The target is DcuS, a sensor protein from Enterobacteriaceae. The binding site spans a helix near the start of the chain shown, the loops on either side of it, and the face of a neighboring β-sheet.

Target sequence: GHMGLEPYEISTLFEQRQAMLQSIKEGVVAVDDRGEVTLINDAAQELLNYRKSQDDEKLSTLSHSWSQVVDVSEVLRDGTPRRDEEITIKDRLLLINTVPVRSNGVIIGAISTFRDKT

The starting binder is a 90-residue helical miniprotein: SDDDLMEIIEEIMSILFILGRREDLDPDEDIERLEDIARELARRVRRAAARGDDRRARYLQRILDIVRDLLALVRAIRRRARRRRRRRRR

Modelled complex:
Amino acid sequence: GHMGLEPYEISTLFEQRQAMLQSIKEGVVAVDDRGEVTLINDAAQELLNYRKSQDDEKLSTLSHSWSQVVDVSEVLRDGTPRRDEEITIKDRLLLINTVPVRSNGVIIGAISTFRDKT
Amino acid sequence: SDDDLMEIIEEIMSILFILGRREDLDPDEDIERLEDIARELARRVRRAAARGDDRRARYLQRILDIVRDLLALVRAIRRRARRRRRRRRR
Repeated sequence: GHMGLEPYEISTLFEQRQAMLQSIKEGVVAVDDRGEVTLINDAAQELLNYRKSQDDEKLSTLSHSWSQVVDVSEVLRDGTPRRDEEITIKDRLLLINTVPVRSNGVIIGAISTFRDKT
Repeated sequence: SDDDLMEIIEEIMSILFILGRREDLDPDEDIERLEDIARELARRVRRAAARGDDRRARYLQRILDIVRDLLALVRAIRRRARRRRRRRRR
């Protein structure tokens, strides 16, 4: 089979994704079907008081920390979106939505978006 | 509300997350979704500008510009796919 995208299209799509992640004010965290964090934008890091380090330890640590903040396992298991959840991290109140990401009817991950409600 | 972008951002990010992973790409659905998003963003830009909220209008315009670039990419992908199918059928 083929992916349906040429290498140039893939690189352009990646650039558009990065531009969006850098341009929005909302925090974004994406996880795969195992709940491991695959994506976090700068806004999310600021809102969570989390600084991305340069080593690989950071991604596994972040996945564990994120599971303490949002229970993505329910969304990954049954696909029920969780909306308008409020959590307090230190002195910030965050409003969080978490939704499943589906490909061909199969849940392949989840995306959390959040903003400061304070 | 009209000021809350979280659902629009969710939809955009879902599209971006999935697009590179599809084995059997059918961009018609994604184009329709992106067109709807662009229309809503354009409406919000106009409303912010009408209120004199220039900072918000510029922010929303920046997001809209990225969505329009993505829409152009997906449309180009569809045109390429359609040309290849027509050549194979001749």

Its helix 1 lies across the target's sheet and reaches the target's helix, while its helix 3 follows the target from about G4 to E26. All structures and binding outcomes here are computed, not measured. Each mutant is built on and compared with the template, meaning the best design so far.

In a word, the prediction for E10W is worse, and by a wide margin. In helix 1, E10 forms a salt bridge with target R83 and hydrogen bonds with target N97 and T113. Of these bonds, tryptophan keeps only the one to T113, and binder M6 loses much of its packing, suggesting that the large ring fits poorly.

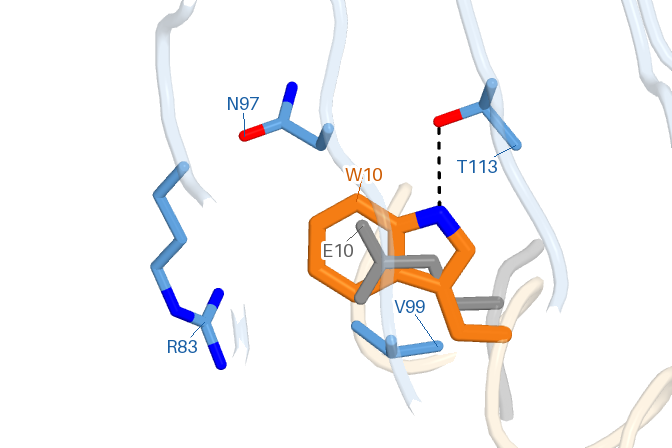
E10W near target R83, N97, V99 and T113, with the old side chain gray, the new one orange and target residues blue. Dashes in these pictures mark polar contacts in a single prediction; a bond that most other predictions lack is treated as absent in the text.

Introducing M6P+E10K+R80A is predicted to lower binding sharply. Proline gives up methionine's packing on the sheet and may distort helix 1, while lysine brings a positive charge near target R83. In helix 3, alanine removes the salt bridges to target E6 and E9. Any of these could contribute.

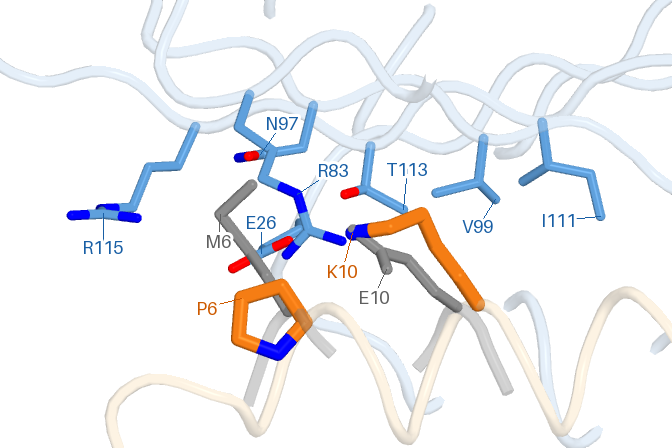
E10K and M6P near target E26, R83, N97 and T113.

For L5K+L25W+R80Y, the computed consequence for complex formation is a large loss. Binder L5 and loop residue L25 only graze the target, whereas R80 pairs with target E6 and E9 through a charge that tyrosine lacks. The mutant cannot be placed reliably, so its new contacts are unknown.

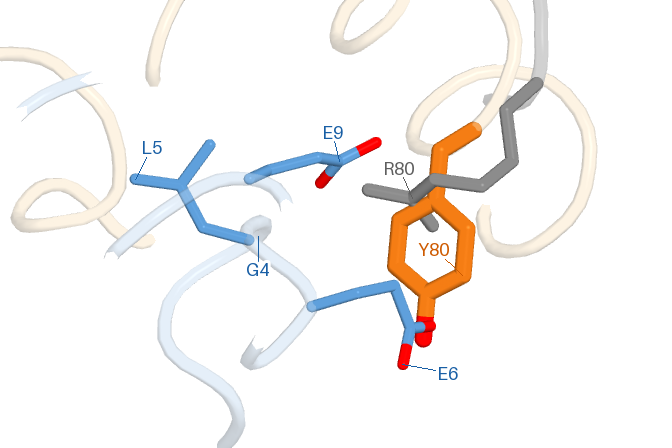
R80Y, laid onto the template's pose, beside target G4, L5, E6 and E9.

The binder is next altered by F17E+Y59K+L70P, and its modelled grip is greatly loosened. Again the binding arrangement is uncertain. Plausibly, glutamate suits the nonpolar patch at target A30, V101 and I108 poorly, lysine cannot replace tyrosine against target I24 to E26, and proline disrupts helix 3.

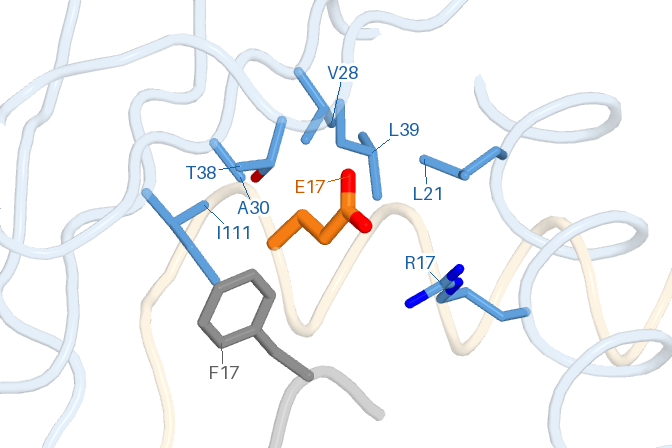
F17E, laid onto the template's pose, near target V28, A30, L39 and I111.

M6W+I9L+I77W is worth a look because it impairs predicted binding. Both tryptophans find contacts, W6 on the sheet and W77 at target M3 and L5. However, binder L9 draws away from target I24 and E26, and binder E7, E10 and Y59 lose polar contacts. Added bulk may be unsettling its neighbors.

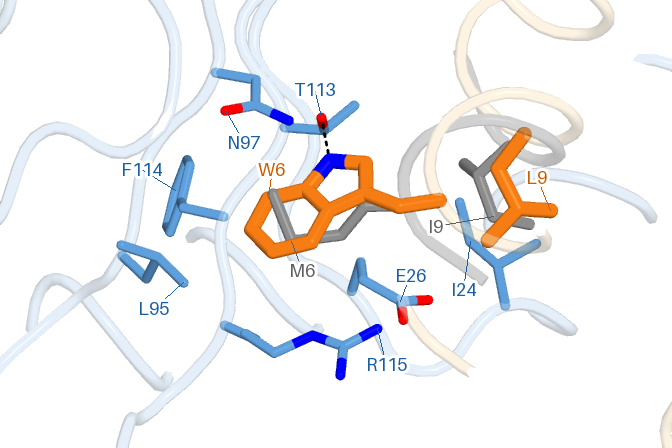
M6W and I9L near target I24, E26, L95 and T113.

D3E+I18V+R22Q is likely a wash. Loop positions 3 and 22 make little or no contact before or after. The shorter valine only brushes target V101, where isoleucine rests against it, so that contact appears to contribute little.

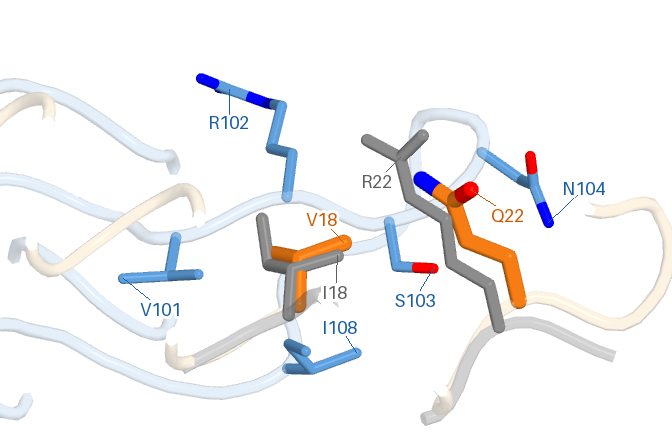
I18V and R22Q near target V101, S103, N104 and I108.

Summed up briefly, L5F+R21Y+R80L is predicted to be far worse. The new rings in helix 1 settle against target E26 and I108, but leucine loses R80's salt bridges and its hydrogen bond to the target G4 backbone. The extra packing seems not to compensate, although binder M6 also sheds contacts.

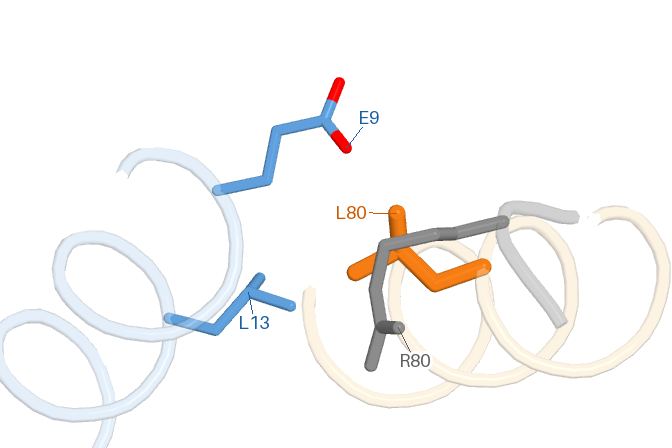
R80L near target E9 and L13, with the template laid onto the mutant's pose.

Introducing F17Y is expected to leave binding intact. The ring stays against target A30, V101 and I108, reaches L39, and adds a hydrogen bond to the V31 backbone. That bond may only repay the cost of taking a hydroxyl out of water.

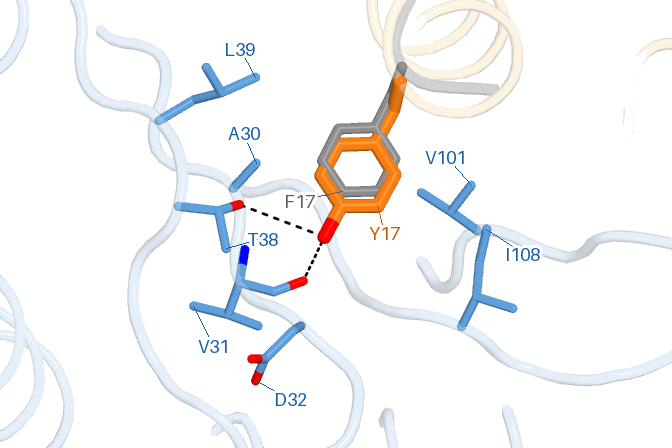
F17Y among target A30, V31, L39, V101 and I108.

For L73T, the computed effect on complex formation is a gain. In helix 3, leucine touches target E9, T12 and L13. Threonine gives up E9, keeps the others and hydrogen bonds to target Q16, so a small polar side chain seems to suit this partly polar surface. This mutant becomes the template.

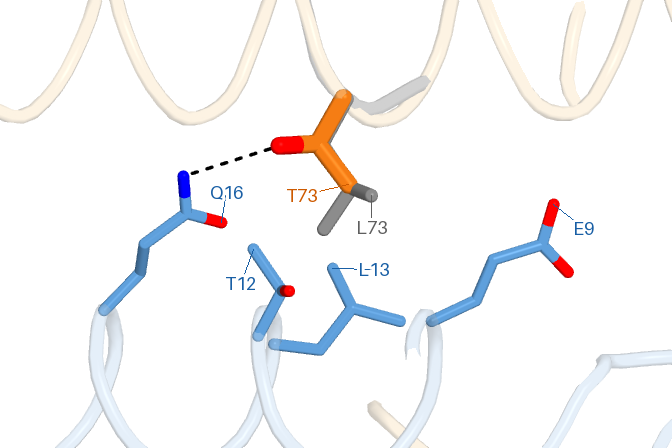
L73T against target E9, T12, L13 and Q16.

With E10L+F17M+A76R, the binder's modelled grip is tightened. Leucine trades glutamate's polar bonds for broader packing on the sheet, now including target I111 and S112, and binder E7 gains a hydrogen bond to target N97. Methionine touches target A30 and I111, while R76 has no lasting contact. A better nonpolar fit is plausible, though no substitution can be credited alone. All three join L73T in the template.

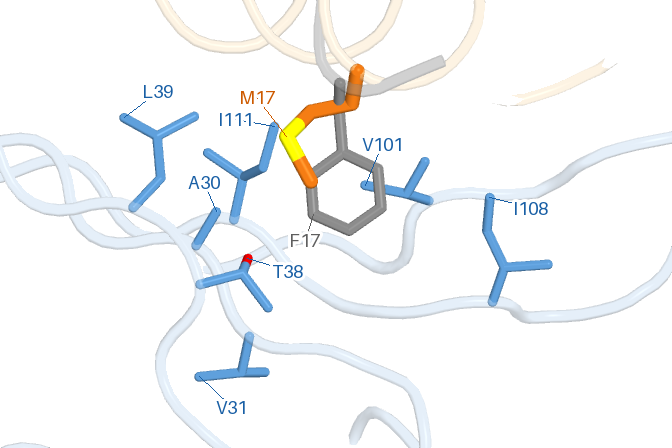
F17M near target A30, V101, I108 and I111.

R80K deserves a look because it doesn't move predicted binding. Lysine loses the hydrogen bond to target G4 but keeps the salt bridges to E6 and E9, suggesting that charge matters more here than arginine's shape. The template retains arginine.

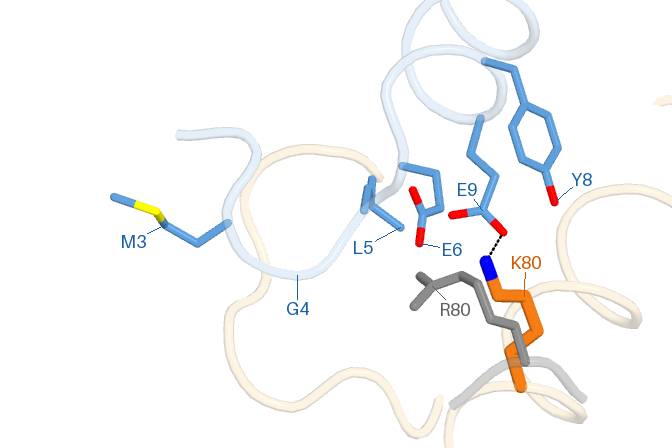
R80K beside target G4, E6 and E9.

D24T+I63P+R85F is likely a major setback. Binder I63 nestles against target M20, S23 and I24, whereas proline reaches only M20 and, lacking a backbone NH, probably strains helix 3. Loop residue T24 gains a contact with target M3, and position 85 stays off the interface.

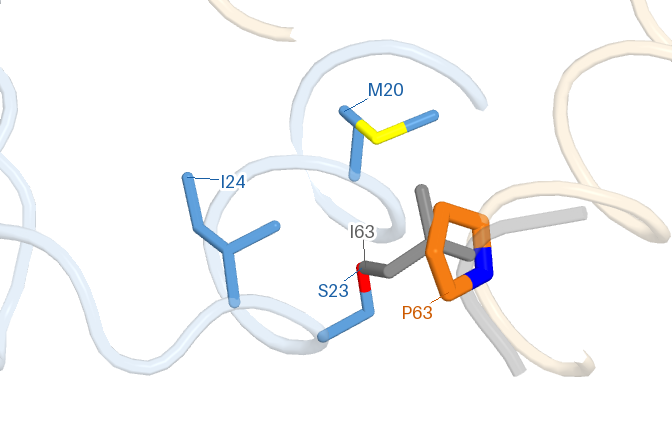
I63P against target M20, S23 and I24.

The one-word prediction for L10F+L16R+R80K is worse. Phenylalanine shifts away from target N97, S112 and T113 toward P100. Arginine abandons leucine's contacts with target R17 and M20, perhaps repelled by the former. K80, tolerated alone, here pairs only with target E9.

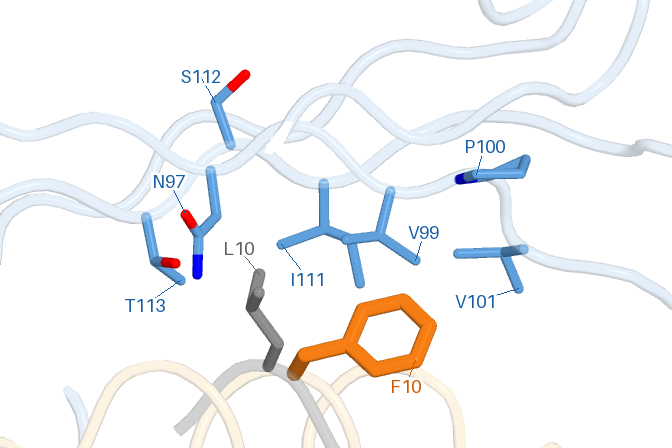
L10F near target N97, V99, P100 and I111.

Introducing D69S is predicted to leave binding as it is. This helix 3 position hydrogen bonds to target Q16 through its backbone either way. Serine adds a side-chain bond to the same partner, with no evident benefit.

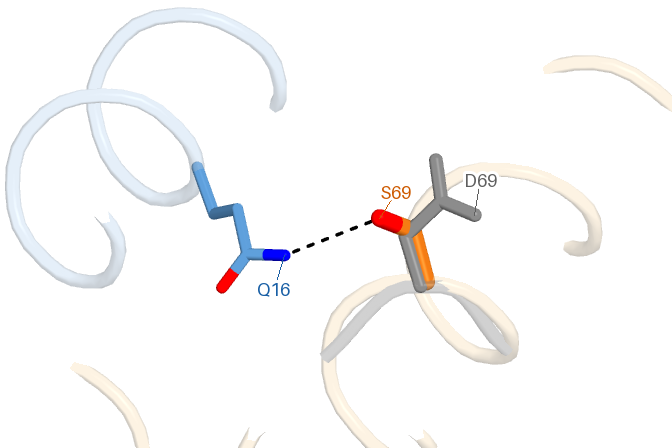
D69S beside target Q16.

For L10W+T73Q+R80V, the modelled result is a loss of binding. Tryptophan moves off target T113 toward V101, glutamine loses the hydrogen bond to target Q16, and valine cannot pair with target E6 and E9. With separate regions disturbed together, the blame cannot be apportioned.

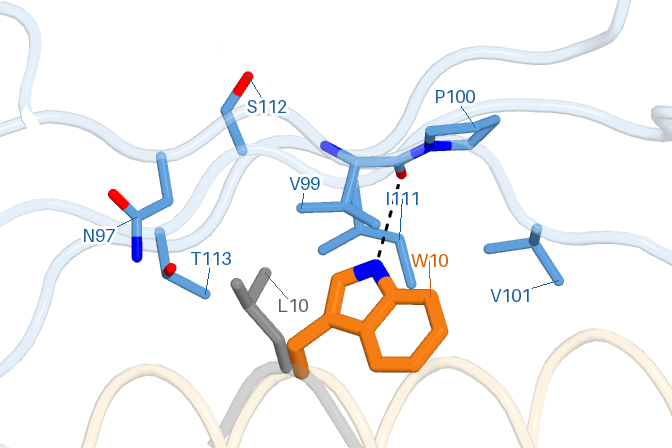
L10W near target V99, V101, I111 and T113.

Altering the binder by R84Y keeps its predicted grip as it was. Tyrosine drops the salt bridge to target E6 and finds no steady partner. That bridge, near the end of helix 3, seems dispensable, perhaps because binder R80 still pairs with the same glutamate.

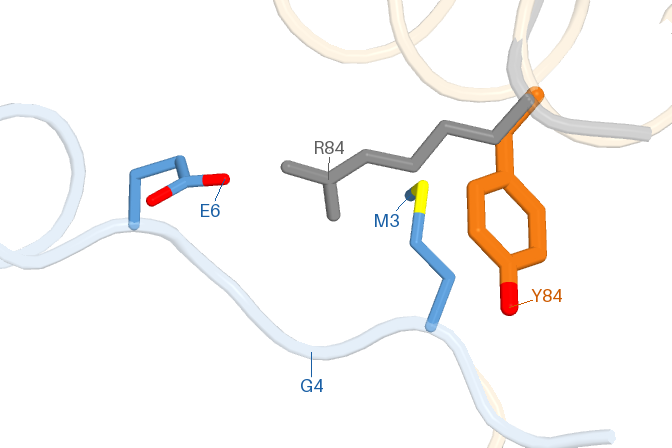
R84Y near target M3, G4 and E6.

M13I+Y59H+I66L merits attention because it weakens computed binding. Isoleucine exchanges methionine's contacts with target R17 and L21 for V28. Histidine still touches target K25 but loses tyrosine's hydrogen bonds to the K25 backbone and E26. Binder L66 preserves the contacts with target A19 and M20, making the other substitutions likelier causes.

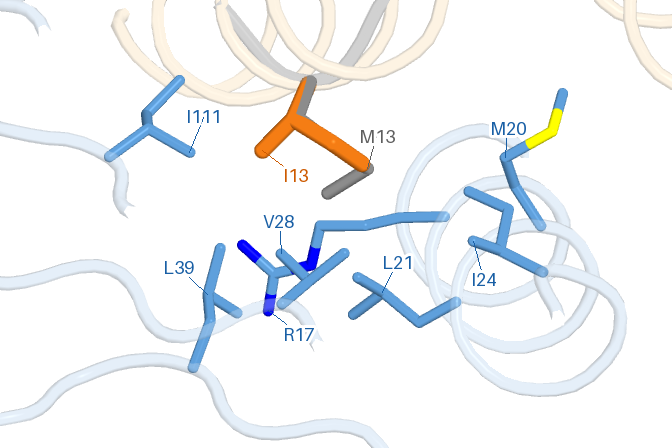
M13I among target R17, L21, V28 and I111.

M6S is likely to make no difference. Methionine lies on target L95, N97, T113 and F114, while serine only skims the sheet. The contacts do not explain why losing so much packing costs so little.

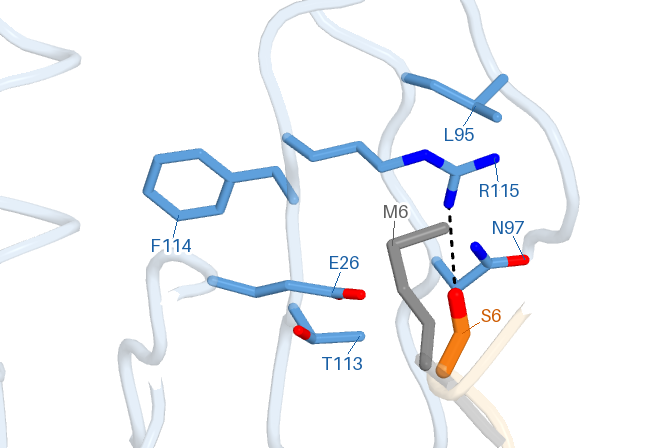
M6S near target L95, N97, T113 and F114.

In a word, the prediction for D3R+M13F+L25I is neutral. Arginine gains a salt bridge to target D84, phenylalanine spreads onto target M20, I24 and V28, and binder I25 stays peripheral. Contacts lost by binder E7 and L10, notably with target N97, may offset these additions.

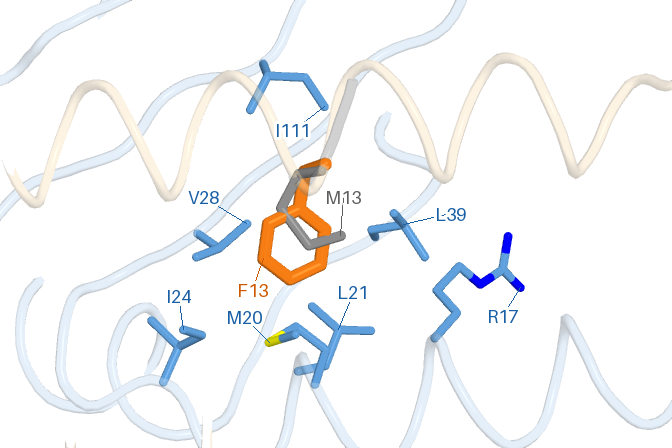
M13F among target M20, L21, I24, V28 and I111.

The best design overall carries E10L+F17M+L73T+A76R and is predicted to bind better than the start, with a confidently modelled interface: SDDDLMEIILEIMSILMILGRREDLDPDEDIERLEDIARELARRVRRAAARGDDRRARYLQRILDIVRDLLATVRRIRRRARRRRRRRRR

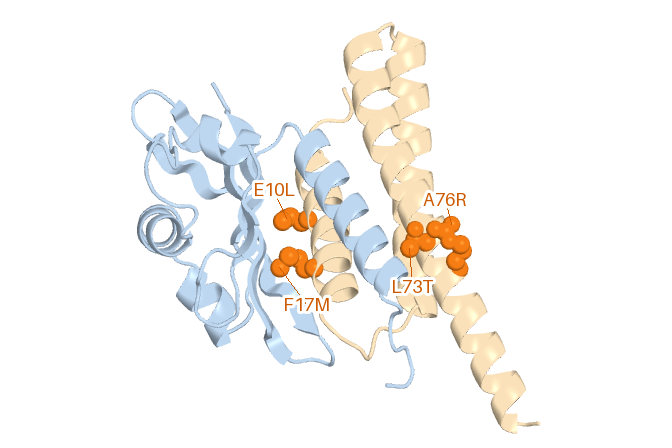
The final complex, with the target pale blue, the binder pale orange and the side chains from E10L+F17M+L73T+A76R as orange spheres.

Against DcuS, the predictions favor a largely nonpolar face on binder helix 1. Leucine at 10, over target V99 and I111, is favored in combination with methionine at 17, with hydrophobic side chains at 9, 13 and 16 alongside. Position 6 tolerates serine, and 18 tolerates valine.

On binder helix 3, they favor tyrosine at 59 for the target's K25–E26 loop, aliphatic residues at 63 and 66 around target M20, threonine at 73 for target Q16, and a positive charge at 80 for target E6 and E9. Only the threonine's benefit is shown in isolation, and most other preferences are inferred from combined substitutions. The predictions argue against tryptophan at 10 and, less directly, against phenylalanine or lysine there, charges at 16 or 17, an uncharged residue at 80, and proline within either contacting helix.